# Tuning a nanobody against Gene 42 protein

The target is Gene 42 protein, or possibly one domain of it, and the binder is a nanobody of 120 residues.

Target sequence: MPQAKVVLPAPNGLDEELMGLAIYKLNELGTLEGNEIGVYTAERPDNVPEDCPDNMVFLEFRASVIPYLGRR

Starting nanobody: DVQLVESGGGLVQPGGSLRLSCAASGDVDRINILGWYRQAPGKQRELVATIYRSGTTIYADSVKGRFTISRDNAKNTVYLQMNSLRPEDTAVYYCNAVIFLSPTRARLYWGQGTLVTVSS

The two are predicted to dock like this:
């Protein structure tokens, strides 16, 4: 089963605006199949902007998707 | 559990207006995020508008200035006012609700959709 994931900076931890952005980005990867999103602590990505603080917390959002091109 | 029921879809001429409603029932006090998505035939489902518990709203660029999302907390209903409709707005519109089940899990709920057709 395909699983999509998005890693986002979480300066205030998980909040409504961050979850909304995660859902938006996950939906760009495919149709959300399972109706649940798991949230995990993530390591700092390699290509963050230079002005991103060193102590920034990152969260990873995972969901099952049906890829767009394979289905309607 | 949350149940979402959309209404207000229909056939409208270009330049016209429609107001979609989404009535929420069940665990409505737990809803953190409400929104509207749409899906046209052969296309990916896309975000139209989101409203947070704080009242903050977000819109897709394609609908900014034409669509307005709002909510009535007393009726547990979210609305989408659609003005200046274009044929490209033709789609099934889905209401969406998000509940944070825990610090590490969120659950999404979807309605069955309401069809909006914009055609002369």
């Amino acid at each position: 089963m395909p699983q999509a994931k998005v890693v986002l900076p979480a300066p205030n931890g998980l909040d409504e605006e961050l979850m909304g952005l995660a859902i938006y980005k996950l939906n760009e990867l495919g149709t959300l199949e399972g109706n649940e999103i798991g949230v995990y602590t993530a390591e700092r990505p390699d290509n963050v902007p230079e002005d991103c603080p060193d102590n920034m917390v990152f969260l990873e959002f995972r969901a099952s998707v049906i890829p767009y091109l394979g289905r309607r | 559990d949350v149940q979402l029921v959309e209404s207000g879809g229909g056939l409208v001429q270009p330049g016209g207006s429609l107001r979609l409603s989404c009535a929420a029932s069940g665990d409505v006090d737990r809803i953190n995020i409400l929104g509207w998505y749409r899906q046209a035939p052969g296309k990916q489902r896309e975000l139209v508008a989101t409203i947070y518990r704080s009242g903050t709203t977000i819109y897709a660029d394609s609908v900014k200035g034409r669509f307005t999302i709002s909510r009535d907390n007393a009726k547990n209903t979210v609305y989408l006012q659609m003005n200046s409709l274009r044929p490209e707005d033709t789609a099934v519109y889905y209401c969406n609700a998000v509940i944070f089940l825990s610090p590490t899990r969120a659950r999404l709920y979807w309605g069955q959709g309401t069809l909006v057709t914009v055609s002369s």

The target's site includes a helix bearing acidic E16 and E17, followed by M19, G20, I23, Y24 and N27, and a stretch from N35 to V39 that runs from a loop into a strand. At the start, the binder's CDR1 and CDR2 loops meet the acidic end of the helix, CDR3 lies along the strand, and framework residues reach the helix's far end.

All structures and binding outcomes here are computed predictions, and none comes from an experiment. Each mutant is made from the running best, initially the starting nanobody, and compared with it.

## 1. I33R

Q: What happens when I33R puts a long, positive side chain into CDR1?

A: Predicted affinity is far lower. The binder's I33 rests against target E16 and M19, whereas the arginine mutant cannot be placed on the target with confidence. No new contacts can be read, but a compact nonpolar residue probably suits the space beside methionine better. The starting nanobody remains the running best.

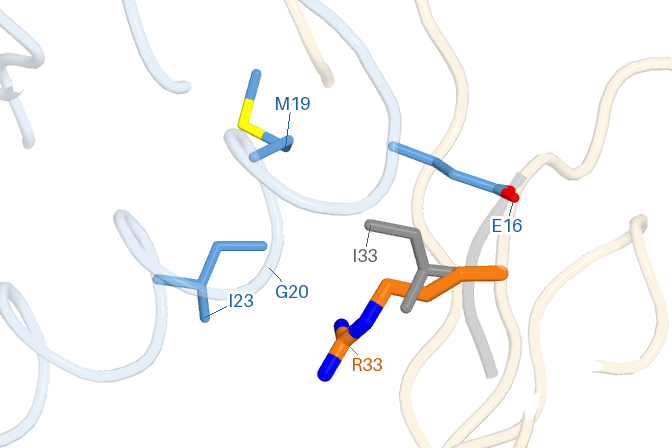
I33R is shown with target E16, M19, G20 and I23, with the old side chain gray, the new one orange and target residues blue. Dashes in these pictures mark polar contacts in a single prediction; the text counts only contacts that most of the models share.

## 2. L108V

Q: How does L108V, which shortens a nonpolar side chain in CDR3, fare?

A: It is expected to reduce affinity and is dropped. The binder's L108 makes a backbone hydrogen bond with target N35 and lies against N35 and I37. The mutant has no reliable modelled arrangement, so it is only an inference that valine lacks the reach needed here.

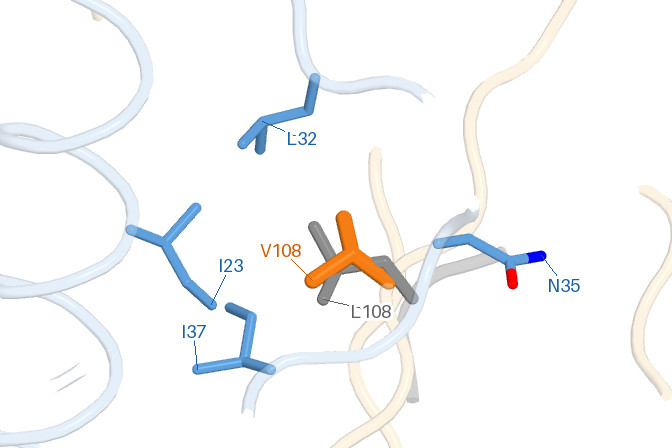
L108V appears with target I23, L32, N35 and I37.

## 3. D29S+I58W

Q: What follows from D29S+I58W, which removes a charge in CDR1 and adds a large ring in CDR2?

A: The result is a predicted gain. Binder position 29 has no lasting target contact before or after. I58 has none either, but W58 meets target Y24. This aromatic contact is a plausible cause, although neither mutation is tested alone. Both enter the running best.

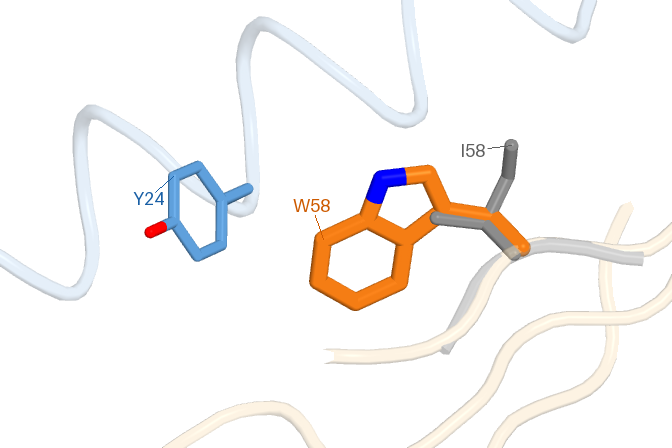
I58W is shown beside target Y24.

## 4. F100I

Q: What does F100I do by trading a CDR3 ring for a branched side chain?

A: The modelled interaction gets stronger, and F100I is kept. Phenylalanine touches target L14, D15, E16 and M19, while isoleucine retains only E16 and M19. Elsewhere, binder S54 and T56 gain hydrogen bonds to target E16 and E17 respectively, though binder N32 loses its hold on E16. The smaller residue may let CDR2 settle against the helix.

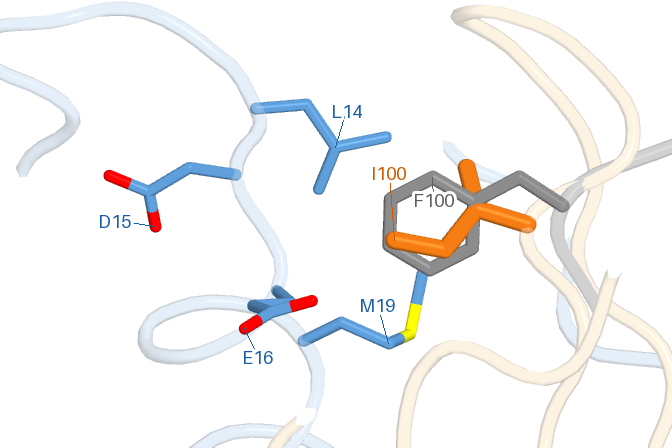
F100I is drawn with target L14, D15, E16 and M19.

## 5. R53E

Q: How does the design respond to R53E, a charge reversal in CDR2?

A: Predicted affinity is about the same, and R53 stays. Either residue bonds to target E16 through its backbone, which may explain the tolerance. The new glutamate sits near the like charge of E16, and binder T56 loses its hydrogen bond to target E17, yet there is no clear net cost.

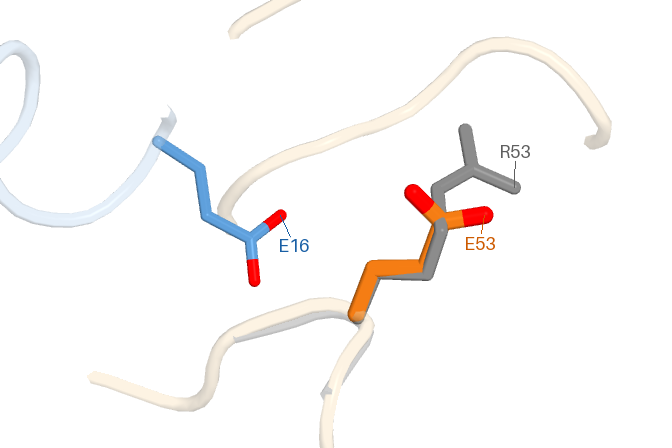
R53E is shown next to target E16.

## 6. A106T

Q: What comes of A106T, which adds a branch and a hydroxyl in CDR3?

A: It brings a predicted loss and is set aside. Like alanine, threonine touches target M19 and pairs its backbone with target I37. Other contacts shift both ways: binder Y37 gains a hydrogen bond to target N27, for example, while binder L47 leaves target Y24. The extra bulk may change how the nanobody sits.

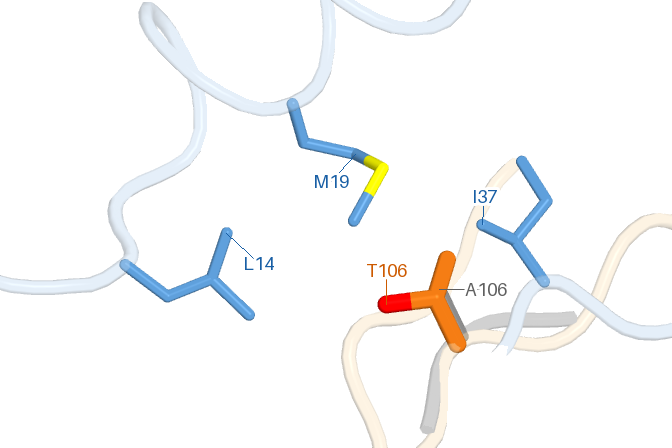
A106T appears with target L14, M19 and I37.

## 7. Y52T

Q: What is the effect of Y52T, which swaps a CDR2 ring for a small polar side chain?

A: It is expected to enhance affinity. Tyrosine lies against target E16, E17 and G20, whereas threonine touches E16 and hydrogen bonds to E17. Binder N32 also regains its bond to target E16. A hydroxyl held close to the backbone seems well placed for this acidic patch. Y52T joins the running best.

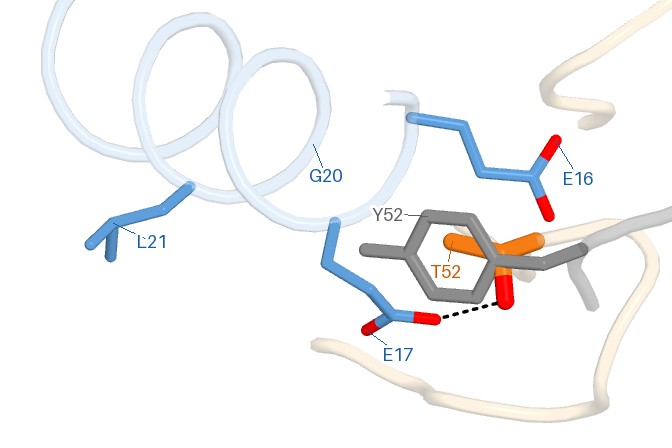
Y52T is drawn with target E16, E17, G20 and L21.

## 8. Y59K+A106K

Q: How does Y59K+A106K fare, with lysines in CDR2 and CDR3?

A: Predicted affinity is lower, so neither is kept. Binder position 59 only grazes target Y24 with either residue. K106 keeps alanine's contacts and reaches target V39, but binder N32 and T52 lose their hydrogen bonds to target E16 and E17. A long, charged residue may be awkward among nonpolar neighbours, though the mutations' effects cannot be separated.

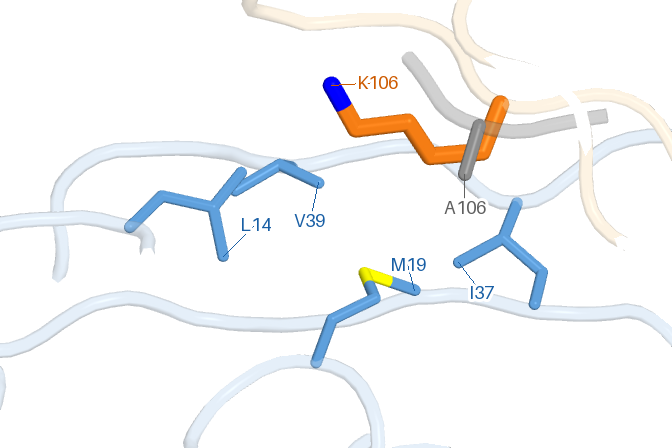
A106K is shown with target L14, M19, I37 and V39.

## 9. A106F

Q: What if A106F places a nonpolar ring at that CDR3 position?

A: The modelled interaction gets weaker, and alanine stays. Phenylalanine extends beyond target M19 to touch L14, I37, V39 and F61. Meanwhile, hydrogen bonds from binder T52 to target E17 and from binder W110 to target N35 disappear. Making room for the ring appears to cost more elsewhere than it earns locally.

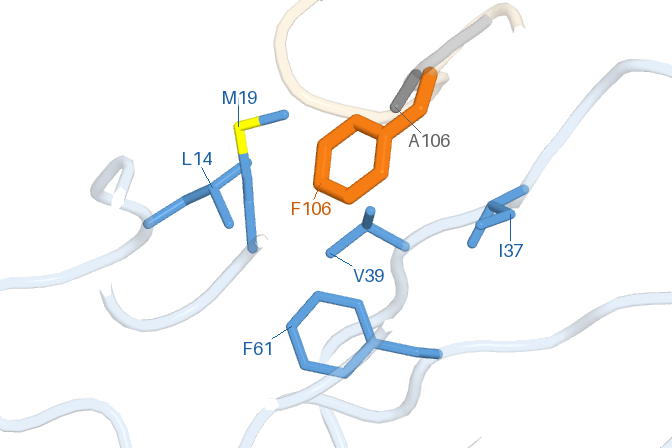
A106F appears among target L14, M19, I37, V39 and F61.

## 10. I33W+R53N

Q: What results from I33W+R53N, which enlarges a CDR1 residue and removes a CDR2 charge?

A: There is a large predicted loss, and the pair is discarded. N53 keeps arginine's contacts with target E16. W33, however, meets target G20 and I23 instead of M19, and binder N32 loses its bond to target E16. Given the earlier I33R and R53E results, tryptophan is the likelier cause, although it is not tested alone.

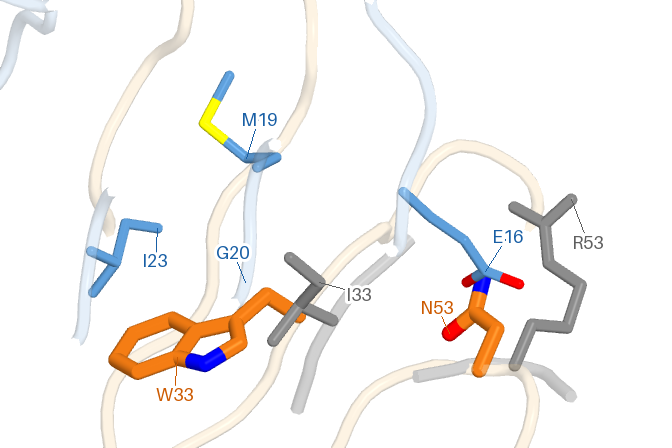
I33W+R53N is drawn with target E16, M19, G20 and I23.

## 11. W58Y+R105K

Q: What does W58Y+R105K do, exchanging rings in CDR2 and positive residues in CDR3?

A: Predicted affinity hardly moves, and the running best stands. Y58 keeps tryptophan's contacts with target G20, L21 and Y24, but not E17. K105 loses arginine's salt bridge to target E36 and merely brushes the strand. Tyrosine may be ring enough and the bridge dispensable, but offsetting effects are also possible.

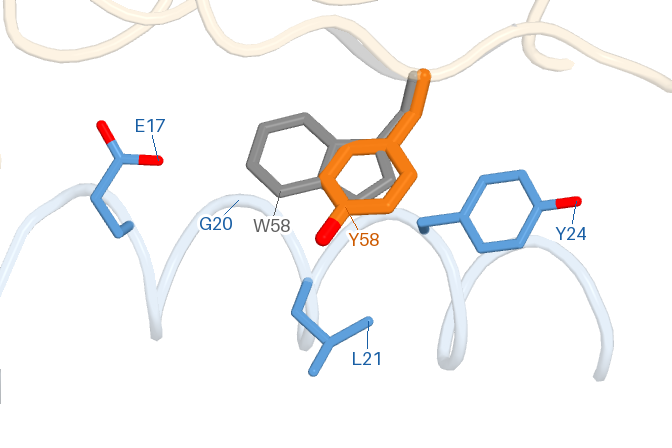
W58Y is shown with target E17, G20, L21 and Y24.

## 12. T52N

Q: How does T52N, an amide in place of a CDR2 hydroxyl, turn out?

A: It is expected to reduce affinity, so T52 stays. Threonine touches target E16 and bonds to E17, while asparagine scarcely meets either. Binder S54 and W58 also lose their hold on E17, although binder R53 gains a salt bridge to E16. Polarity alone seems insufficient without threonine's geometry.

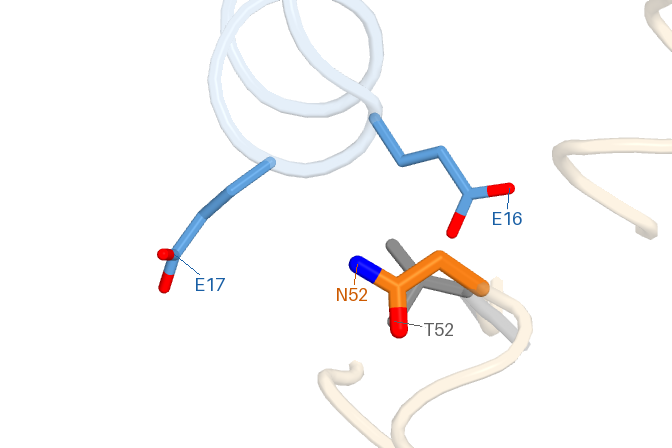
T52N appears beside target E16 and E17.

## 13. A106D

Q: What happens when A106D introduces a short acidic side chain into CDR3?

A: The modelled interaction gets much weaker, and the mutant is dropped. Contact with target M19 and the backbone bond to target I37 persist, but binder I100 leaves M19 and binder W110 loses its bond to target N35. A carboxylate is costly to strip of water, which probably makes it especially unsuitable in these nonpolar surroundings.

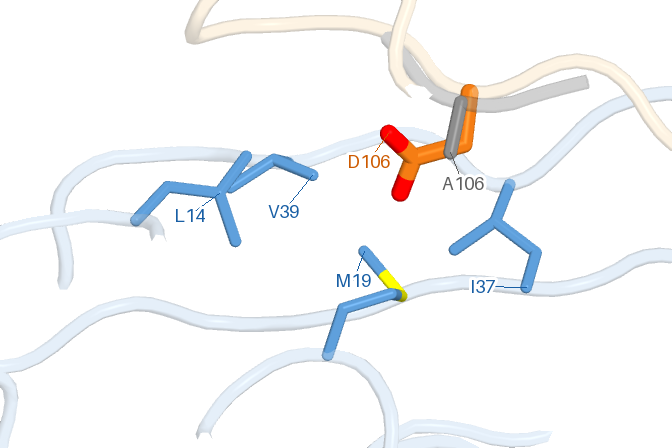
A106D is drawn with target L14, M19, I37 and V39.

## 14. Y59F

Q: What follows when Y59F removes a hydroxyl from a CDR2 ring?

A: Predicted affinity is essentially unchanged. Both rings only skim target Y24, so the hydroxyl appears to contribute little to the interface. The running best keeps Y59.

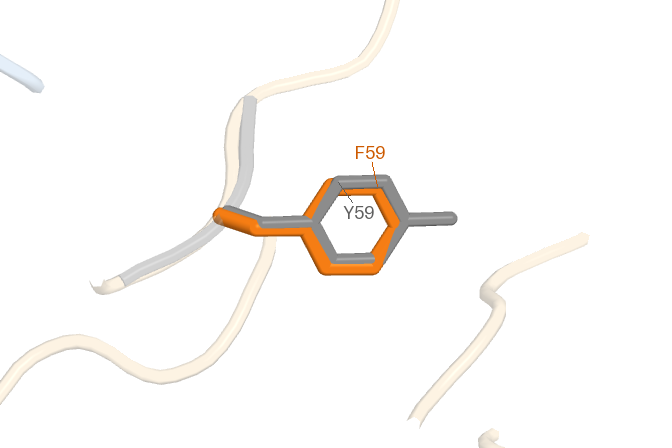
Y59F is shown with no target residue close enough to be drawn.

## 15. T52K+Y59K

Q: How does T52K+Y59K fare, adding positive charge to CDR2?

A: The outcome is a predicted loss, and neither mutation is kept. K52 replaces threonine's hydrogen bond to target E17 with a salt bridge, but binder S54 and T56 lose their own bonds to E17. K59 gives up a faint contact with target Y24. The bridge may not repay the disrupted network, though Y59K could share the blame.

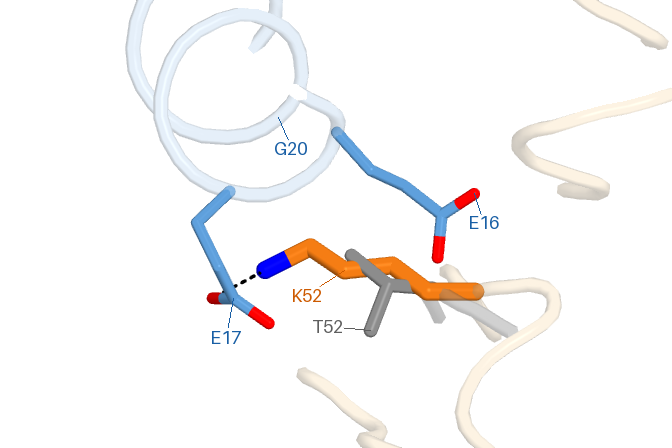
T52K appears with target E16, E17 and G20.

## 16. I100V

Q: What does I100V do by trimming a carbon from CDR3?

A: Predicted affinity is lower, and I100 stays. In the running best, isoleucine reaches target L14, E16 and M19, while valine meets only M19. Binder T52 also loses its bond to target E17. Together with F100I, this suggests a preferred size between valine and phenylalanine.

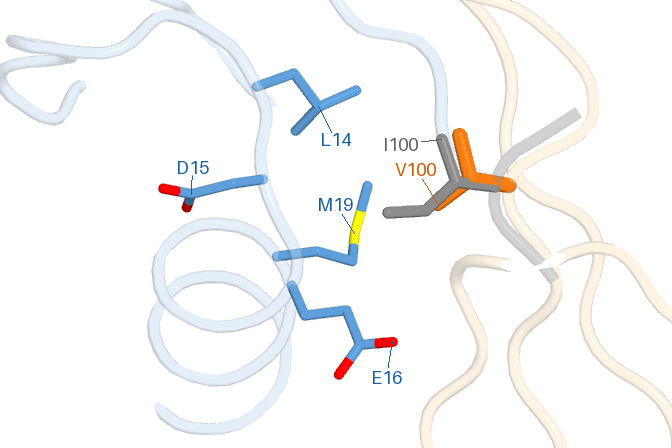
I100V is drawn with target L14, D15, E16 and M19.

## 17. L108P

Q: What is the effect of L108P, which puts proline into CDR3?

A: It is expected to reduce affinity greatly and is discarded. Leucine bonds to the backbone of target N35 and touches N35, E36 and I37. Proline only touches N35, and binder W110 loses its bond to that residue too. Proline lacks both a backbone NH and leucine's reach, which probably undermines the pairing with the target.

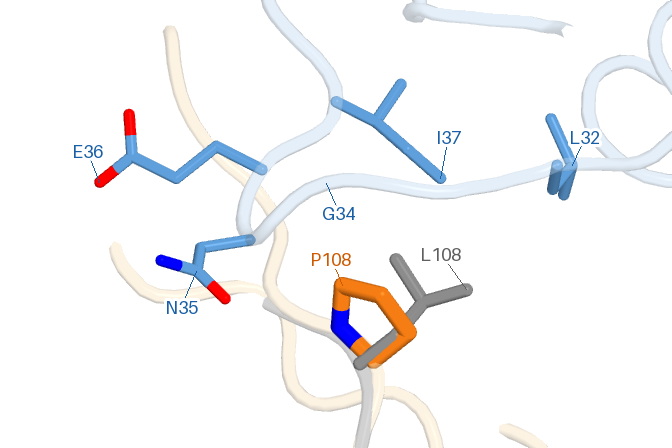
L108P is shown with target L32, G34, N35, E36 and I37.

## 18. S54K

Q: How does the design respond when S54K replaces a CDR2 serine with lysine?

A: The modelled interaction is about as strong as before, and S54 stays. Serine's hydrogen bond to target E17 is lost, and lysine makes only glancing contact with E16 and E17. Binder T52 gains close contact with E17, which may compensate, as may general attraction between opposite charges.

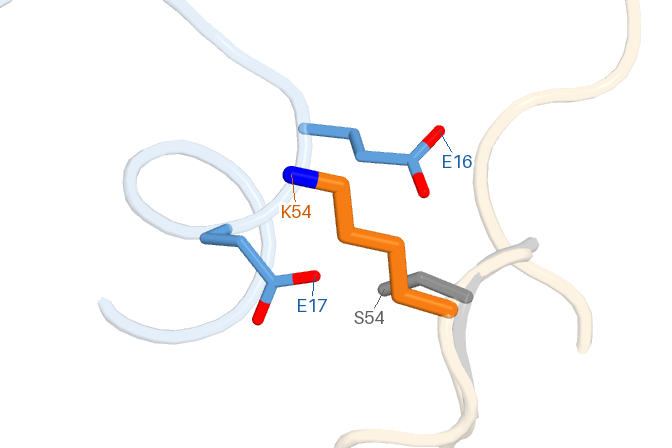
S54K appears beside target E16 and E17.

## What the predictions favor

The best design overall is mutant 7, which carries D29S+Y52T+I58W+F100I. Its predicted affinity is far higher than that of the starting nanobody, and its interface is modelled with confidence.

Final sequence: DVQLVESGGGLVQPGGSLRLSCAASGDVSRINILGWYRQAPGKQRELVATITRSGTTWYADSVKGRFTISRDNAKNTVYLQMNSLRPEDTAVYYCNAVIILSPTRARLYWGQGTLVTVSS

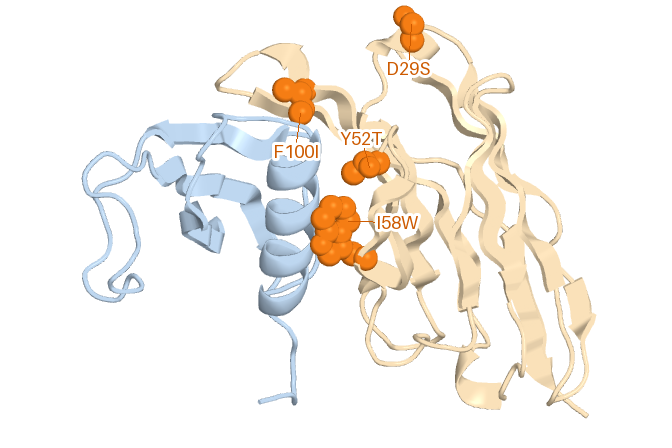
The whole final complex shows the target in pale blue and the binder in pale orange, with side chains that differ from the start as orange spheres.

Around target M19, the predictions favor nonpolar binder residues of closely matched size: isoleucine at 33 and 100, and alanine at 106. Along target N35 to V39, they favor backbone pairing through binder positions 104, 106 and 108, with leucine at 108.

At target E16 and E17, they favor hydrogen bonds from small polar binder residues, notably T52, accompanied by N32, S54 and T56. Farther along the helix, an aromatic residue at binder position 58 appears to suit the surface around target Y24. Binder positions 53, 54 and 59 each tolerate the single mutation tried there.

The predictions argue against bulk or charge at binder positions 33 and 106, valine at 100 or 108, and proline where the backbone pairs at 108. An added salt bridge or a broader nonpolar contact is best avoided when it costs the surrounding hydrogen bonds.